# Tuning a minibinder against a halobacterial galactosyltransferase

The target is a beta-1,4-galactosyltransferase from Halobacteria, possibly one domain of it: MIFGTVGTHDQSFNRLLAGLDELADDYDEIVAQVGHSTYRPEHIQWFDFVSESKINEYYQNASVVVGHAGAGTILTALSYRKPLVLMPRRKQYDEHLDNHQLELTEALRDRDDVFVVANVDDLKGAIDKALAHTPTTSESAGELATYLSANIDQMVD

The starting design is a 67-residue minibinder: MSEEEREEIEEIAAKIVVKMFARGLPLDVFDSKEYEEIIEELIREEGYDEEIVEKAAEYYEKKFKRQ

Backbone model:
Amino acid sequence: MIFGTVGTHDQSFNRLLAGLDELADDYDEIVAQVGHSTYRPEHIQWFDFVSESKINEYYQNASVVVGHAGAGTILTALSYRKPLVLMPRRKQYDEHLDNHQLELTEALRDRDDVFVVANVDDLKGAIDKALAHTPTTSESAGELATYLSANIDQMVD
Amino acid sequence: MSEEEREEIEEIAAKIVVKMFARGLPLDVFDSKEYEEIIEELIREEGYDEEIVEKAAEYYEKKFKRQ
């Protein structure tokens, strides 16, 4: 399952949602949290708001998380060790960009399980790269992640 | 808790991640001297309110303590 999310912000992120909706036939399952966004997907499964336990279930079941570059989304995906595709909000589309998104995105750019895209046209390629990355599951996430990151770079093309 | 406070908590928790990465520390170990120094740095060097930093640290720890 690909889990897409725009968070719970009161600003729409229709560009990301429409991009995911266009990919409905390319993947077995896409589920999107649309939050307060005005776009309603026509081809993928979606919801606006659910309980915290339900949202964590979507993250846990995801093979890839596709999201805005909000801190809550990034932290949750990292905590479940999910490959992450980020499309930052852009001020030119009235999507609201804050400075902390840039700082966290910069810190993550050296990771092989995080992919940042600027344009919807790059979304599929980034998702495909993220799906090809197999995360290590369900152990001491911090220790093993540090060890594997140091060794995976030498083992992966 | 307000939307603005929740956003600040999440942003400070993200700074904890950045500082942990910069030091090569595992994200799921919270009982180290290095982790405590990160929390102190946020309060003393970066000037965040101590109560908000404590809430952010609690939020961070809950996120990364998976067993």

The binder's first helix lies against target residues L75, H100, L104, A107 and L108, while its third helix meets L75, T76, L78 and S79. Charged target residues, including D98, E103 and R111, sit around this largely hydrophobic surface.

All structures and binding outcomes here are computed, and none has been tested experimentally. Each candidate is built on the current lead and compared with it.

## V to F at position 18, R to Y at position 66

Q: Binder V18, in the first helix, rests on target A107, and R66, in the tail, lies against target Y80. Good or bad for binding: V to F at position 18 plus R to Y at position 66?

A: Bad, by prediction, and no reliable pose emerges. Phenylalanine may be too bulky beside A107, but neither substitution is tested alone.

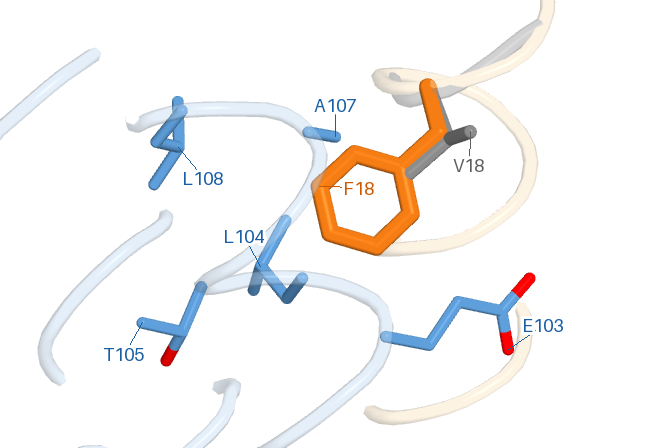
V to F at position 18, overlaid on the earlier pose near A107, with the old side chain gray, the new one orange and target residues blue. The close-ups each come from a single predicted structure, whose polar contacts are dashed; the text goes by what most predictions agree on, which may be fewer bonds.

## E to M at position 3, F to M at position 30

Q: Neither E3, in the binder's first helix, nor loop residue F30 holds a lasting target contact. If both became M, would the complex be more or less stable?

A: More stable in the model, making this the current lead. M3 grazes target T8 and M30 has no consistent partner. The binder shifts, bringing V18 onto target L104 and F21 off target R111. Neither substitution can claim the gain alone.

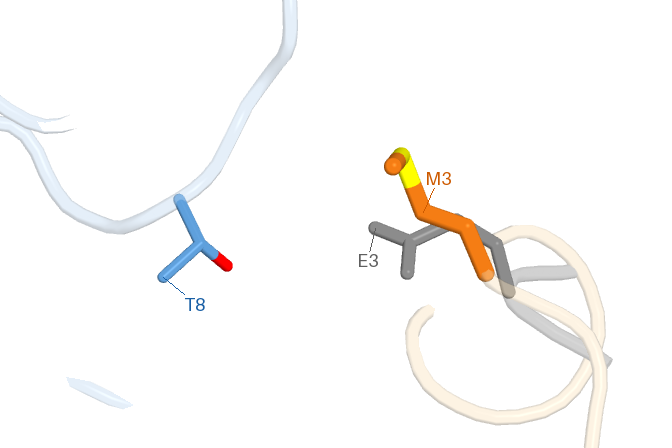
E to M at position 3, with target T8.

## R to E at position 6, F to L at position 64

Q: Binder R6, in the first helix, has no regular partner, while F64, in the third, covers target L75, L78 and S79. Do R to E at position 6 and F to L at position 64 weaken or strengthen the grip?

A: They are predicted to weaken it. The pose moves, E6 finds no partner, and L64 reaches only L75. Lost coverage is a plausible cause, though the pairing leaves that open.

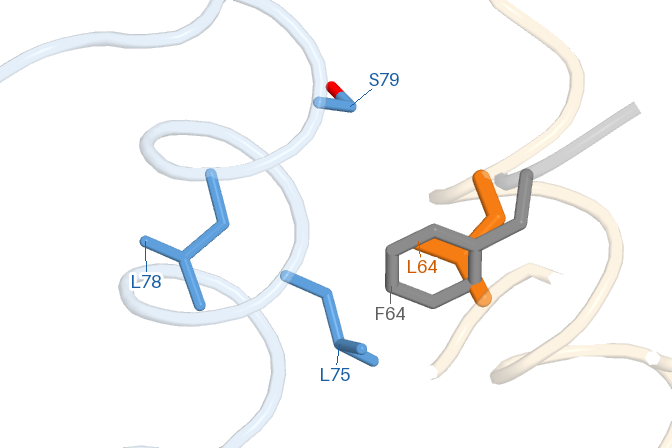
F to L at position 64, with target L75, L78 and S79.

## F to L at position 64

Q: Good or bad for binding: F to L at position 64 alone, replacing the ring against target L75, L78 and S79?

A: Bad, the model suggests, with no dependable pose. Leucine is hydrophobic too, so the ring's size and shape probably matter.

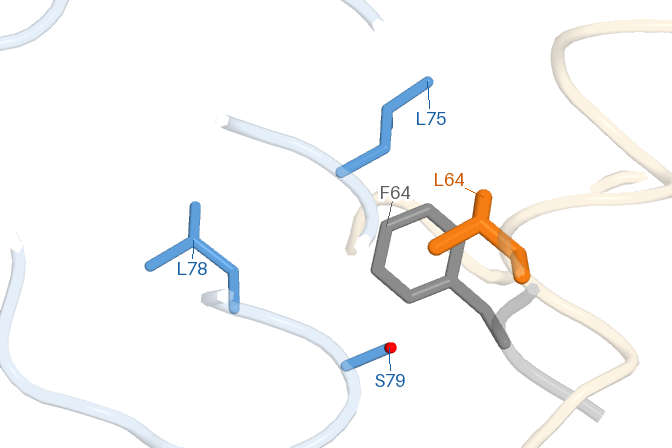
The single substitution F to L at position 64, near target L75, L78 and S79.

## E to K at position 11

Q: Binder E11, in the first helix, touches target H100 and sits near the like-charged D98. With E to K at position 11, would the complex be more or less stable?

A: Less stable, as computed. K11 keeps H100 and forms a salt bridge with D98, but the binder shifts and its K63 stops packing against target T76. The new charge pair may not repay that rearrangement.

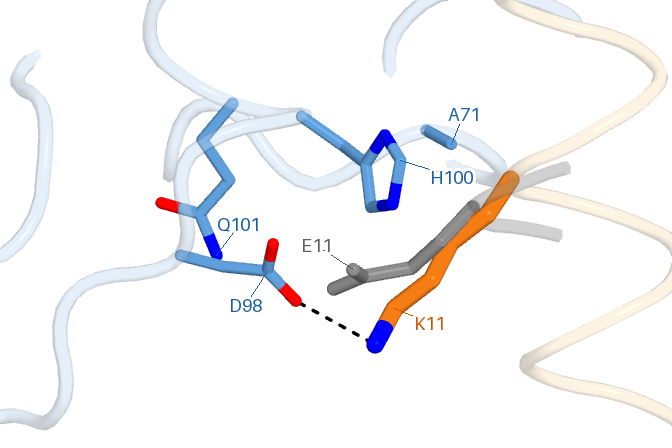
E to K at position 11, with target D98 and H100.

## F to H at position 21

Q: Binder F21, late in the first helix, leans on target L108. Does F to H at position 21 weaken or strengthen the grip?

A: It greatly strengthens the predicted grip, and this becomes the current lead. H21 packs against L108 and R111 and hydrogen-bonds to target D110 and R111. As the pose adjusts, binder R6 forms a salt bridge with target E52, and binder A13 and A14 settle onto L75 and A71 respectively, while the K15 bridge to target E103 is lost. A polar ring likely suits this border between hydrophobic and charged surface.

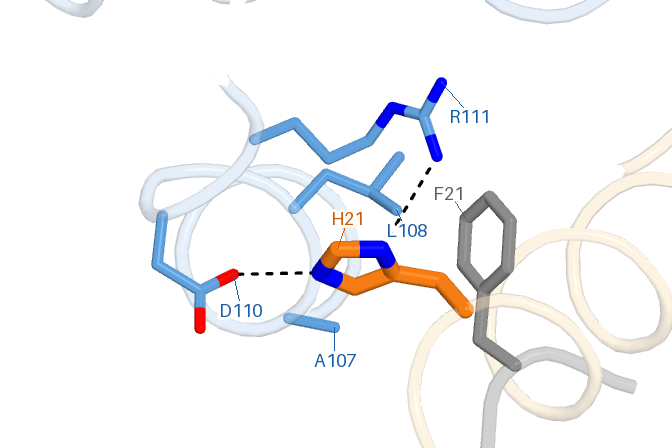
F to H at position 21, with target L108, D110 and R111.

## H to L at position 21

Q: Binder H21 touches target L108 and bonds to D110 and R111. Good or bad for binding: H to L at position 21?

A: Very bad, by prediction. L21 packs on A107 and L108 without hydrogen bonds, and the binder shifts, losing its E52 bridge. Like phenylalanine, leucine lacks the polar atoms this spot appears to reward.

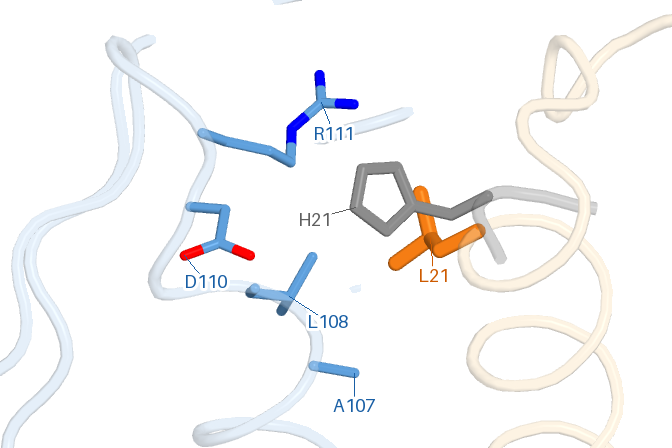
H to L at position 21, with target A107, L108, D110 and R111.

## D to N at position 28

Q: Binder loop residue D28 forms a salt bridge with target R81. With D to N at position 28, would the complex be more or less stable?

A: More stable in the model, so N28 joins the current lead. It only brushes R81, but binder Q67 now hydrogen-bonds to the backbone of target L78 and S79, and binder K63 gains L75. Releasing the bridge may let the tail seat better.

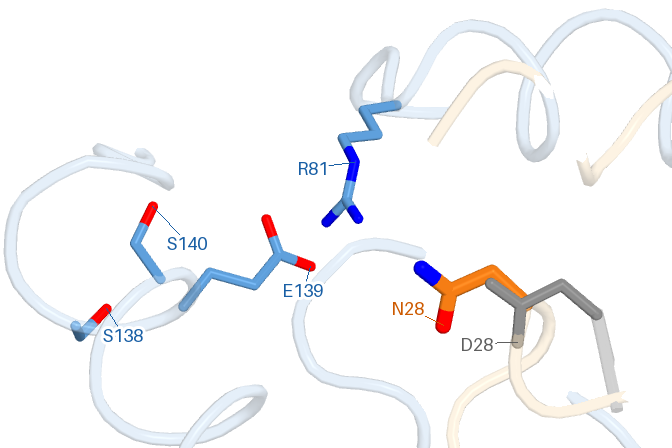
D to N at position 28, with target R81.

## V to L at position 29

Q: Binder loop residue V29 has no persistent target contact. Does V to L at position 29 weaken or strengthen the grip?

A: Neither; the predicted grip is essentially unchanged. L29 also stays out of steady contact.

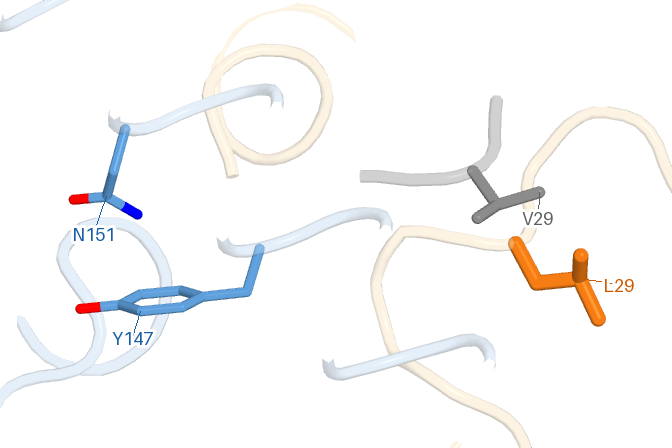
V to L at position 29, with target Y147 and N151.

## R to K at position 66

Q: Binder R66 now just grazes target Y80. Good or bad for binding: R to K at position 66?

A: Neither, as modeled, so R66 stays. K66 hydrogen-bonds to Y80, but a bond from a flexible tail may be worth little.

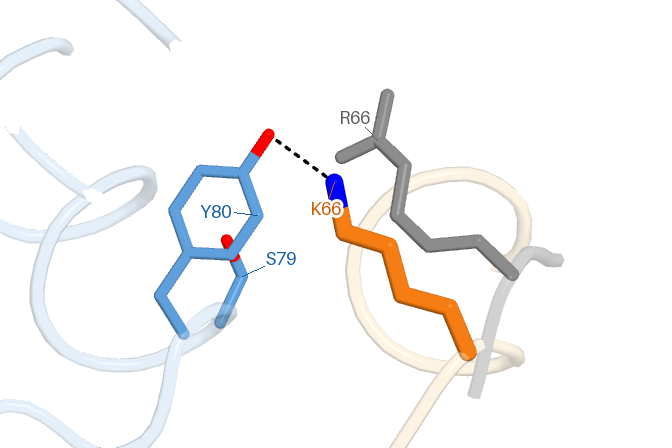
R to K at position 66, with target S79 and Y80.

## K to E at position 63

Q: Binder K63, in the third helix, lies across target L75 and S79 and hydrogen-bonds to T76. With K to E at position 63, would the complex be more or less stable?

A: Less stable, by prediction. E63 bonds to S79 but loses the packing and the T76 bond, perhaps for want of lysine's long hydrocarbon stem and amino tip.

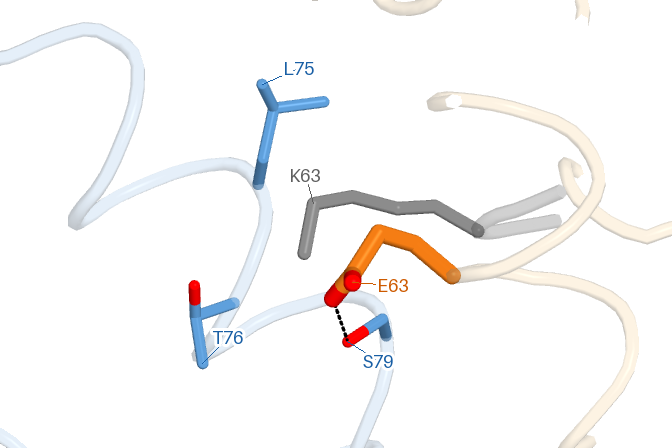
K to E at position 63, with target L75, T76 and S79.

## K to N at position 63

Q: Does K to N at position 63, the same lysine meeting target L75, T76 and S79, weaken or strengthen the grip?

A: It weakens the modeled grip. N63 still touches L75 and S79 but misses the T76 bond. Since this neutral residue also falls short, reach probably matters, beyond any effect of charge.

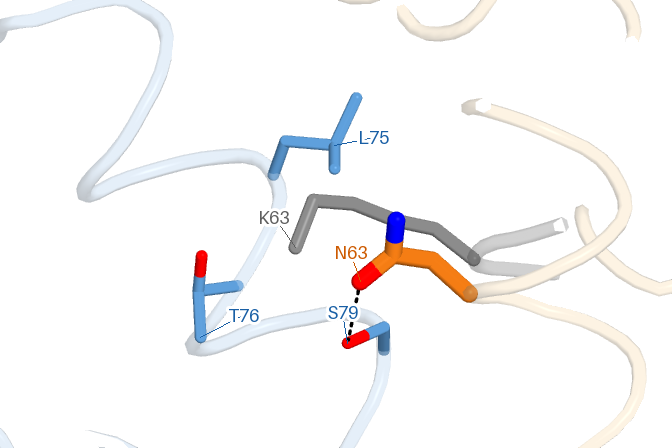
K to N at position 63, with target L75, T76 and S79.

## P to Y at position 26

Q: Binder loop residue P26 lightly touches target E143. Good or bad for binding: P to Y at position 26?

A: Predicted to be bad, although Y26 packs against target S138, E139 and G142. The contacts don't explain this; proline's rigidity may help shape the loop.

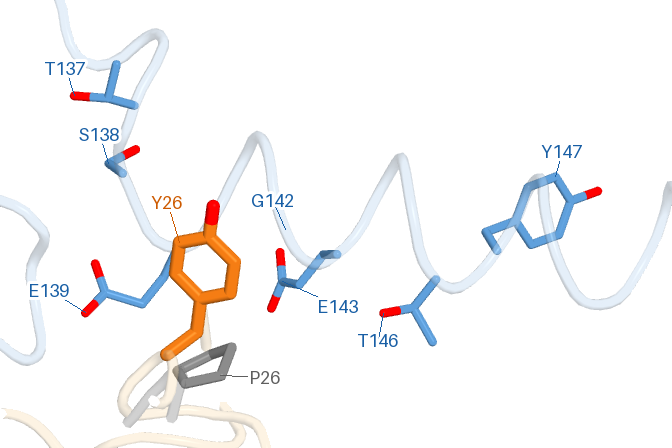
P to Y at position 26, with target S138, E139, G142 and E143.

## D to N at position 31

Q: Binder loop residue D31 has no regular target partner. With D to N at position 31, would the complex be more or less stable?

A: About equally stable in the model. N31 finds no partner either, so this charge seems unimportant to the interface.

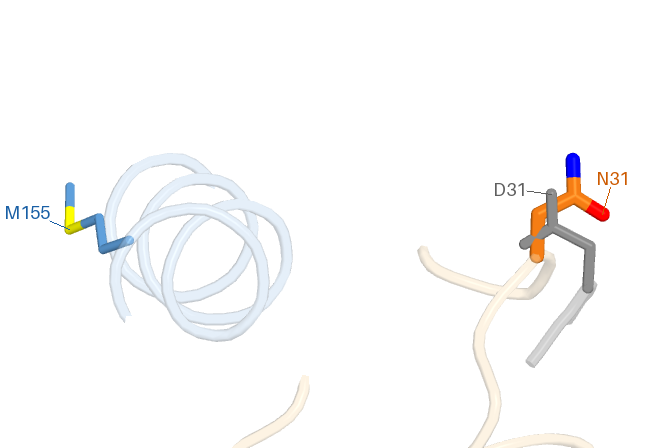
D to N at position 31, with target M155.

## Q to E at position 67

Q: Q67, the binder's last residue, bonds to the backbone of target L78 and S79 and packs on S79 and R81. Does Q to E at position 67 weaken or strengthen the grip?

A: It is expected to weaken it. The pose shifts and E67 keeps no steady contact. Unlike glutamine's amide, a carboxylate cannot donate hydrogen bonds to backbone carbonyls, which likely explains the loss.

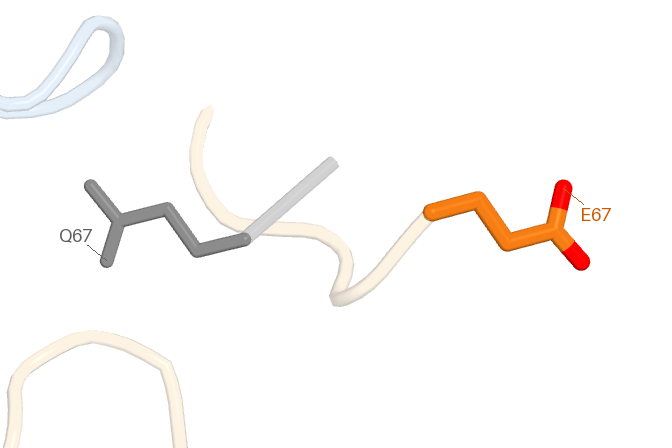
Q to E at position 67, with the old binder overlaid on the new pose.

## A to E at position 14

Q: Binder A14, in the first helix, nestles against target A71 and L104. Good or bad for binding: A to E at position 14?

A: Very bad, as computed, with no credible pose. A larger, charged side chain probably cannot fit this tight hydrophobic spot.

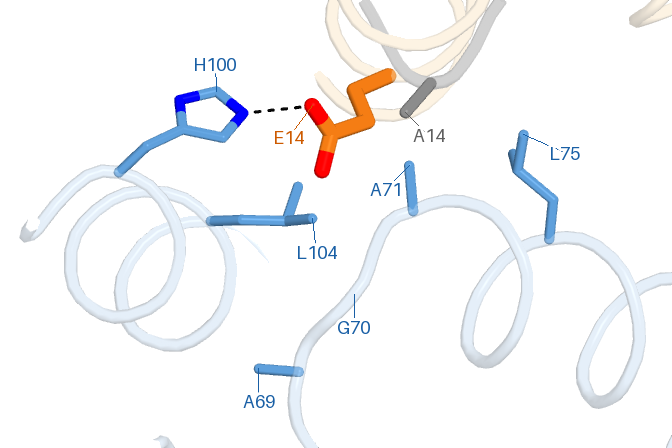
A to E at position 14, with target A71, L75 and L104.

## K to N at position 63, R to K at position 66

Q: Binder K63 meets target L75, T76 and S79, and R66 skims Y80. With K to N at position 63 and R to K at position 66, would the complex be more or less stable?

A: Less stable, by prediction. K66 packs against and bonds to S79 and Y80, but N63 makes only glancing contacts. Given the single substitutions, losing K63 is the likely cause.

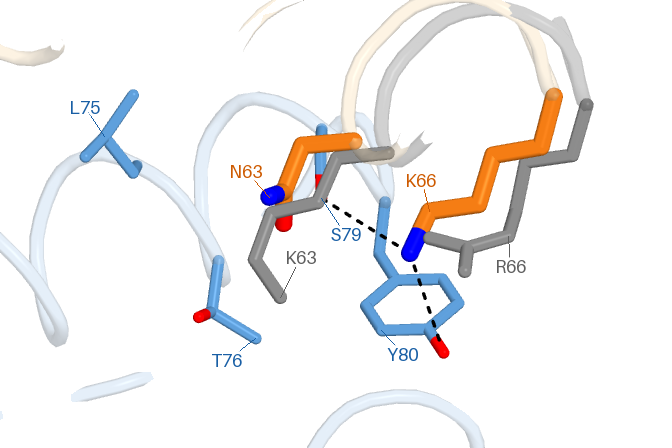
K to N at position 63 and R to K at position 66, with target L75, T76, S79 and Y80.

## K to E at position 62

Q: Binder K62, in the third helix, holds no lasting target contact. Does K to E at position 62 weaken or strengthen the grip?

A: Neither; the computed grip holds about level. E62 is also clear of the target, so the reversed charge presumably goes unfelt.

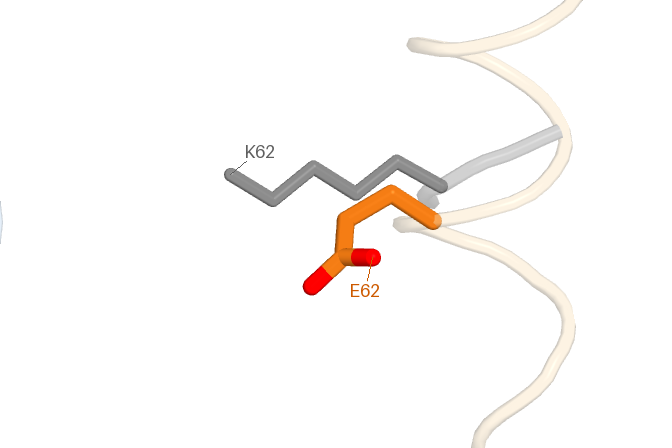
K to E at position 62, with no target residue close enough to show.

## Q to L at position 67

Q: Binder Q67 bonds to the backbone of target L78 and S79 and lies against R81. Good or bad for binding: Q to L at position 67?

A: Bad, the model indicates. L67 still packs on S79 and R81 but loses the backbone bonds. As with glutamate, the missing amide is the likely reason.

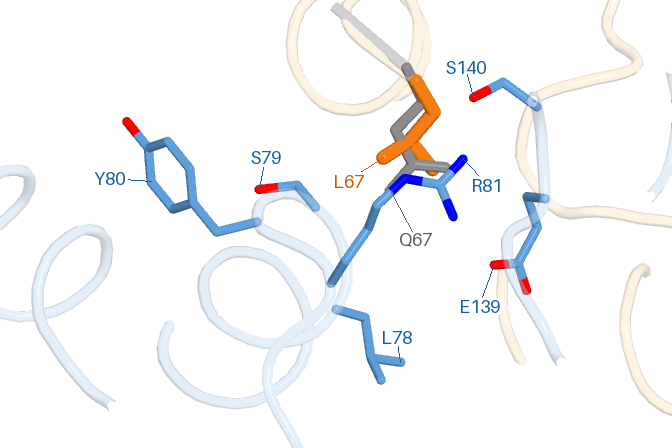
Q to L at position 67, with target L78, S79 and R81.

## What this target wants from a binder

The best design carries E to M at position 3, F to H at position 21, D to N at position 28 and F to M at position 30. It is predicted to bind far better than the start, with a confidently modeled interface.

Its sequence is: MSMEEREEIEEIAAKIVVKMHARGLPLNVMDSKEYEEIIEELIREEGYDEEIVEKAAEYYEKKFKRQ

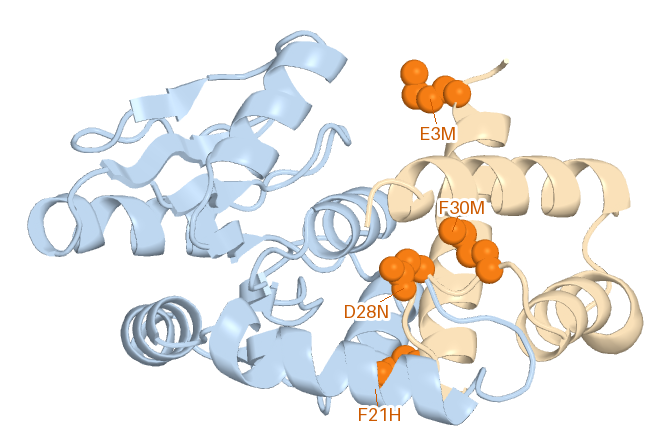
The final complex, with the target pale blue, the binder pale orange and side chains changed from the start as orange spheres.

Along the binder's first helix, the predictions favor compact hydrophobic residues, with A13, A14, V17 and V18 covering target A71, L75, L104, A107 and L108. At position 21 they strongly favor histidine, which can both pack and bond with target D110 and R111.

At the binder's far end, they favor a long lysine at 63 reaching target T76, an aromatic ring at 64 over L78 and S79, and an amide at 67 for the target backbone. In the loop, P26 and a neutral N28 are preferred, while binder positions 29, 31, 62 and 66 tolerate the single substitutions tried.

The predictions argue against a bulky charge at 14, a purely hydrophobic residue at 21, and shorter side chains at 63 or 64. They also caution against chasing salt bridges: the modeled complex worsens on gaining one with target D98 and improves on losing one with R81.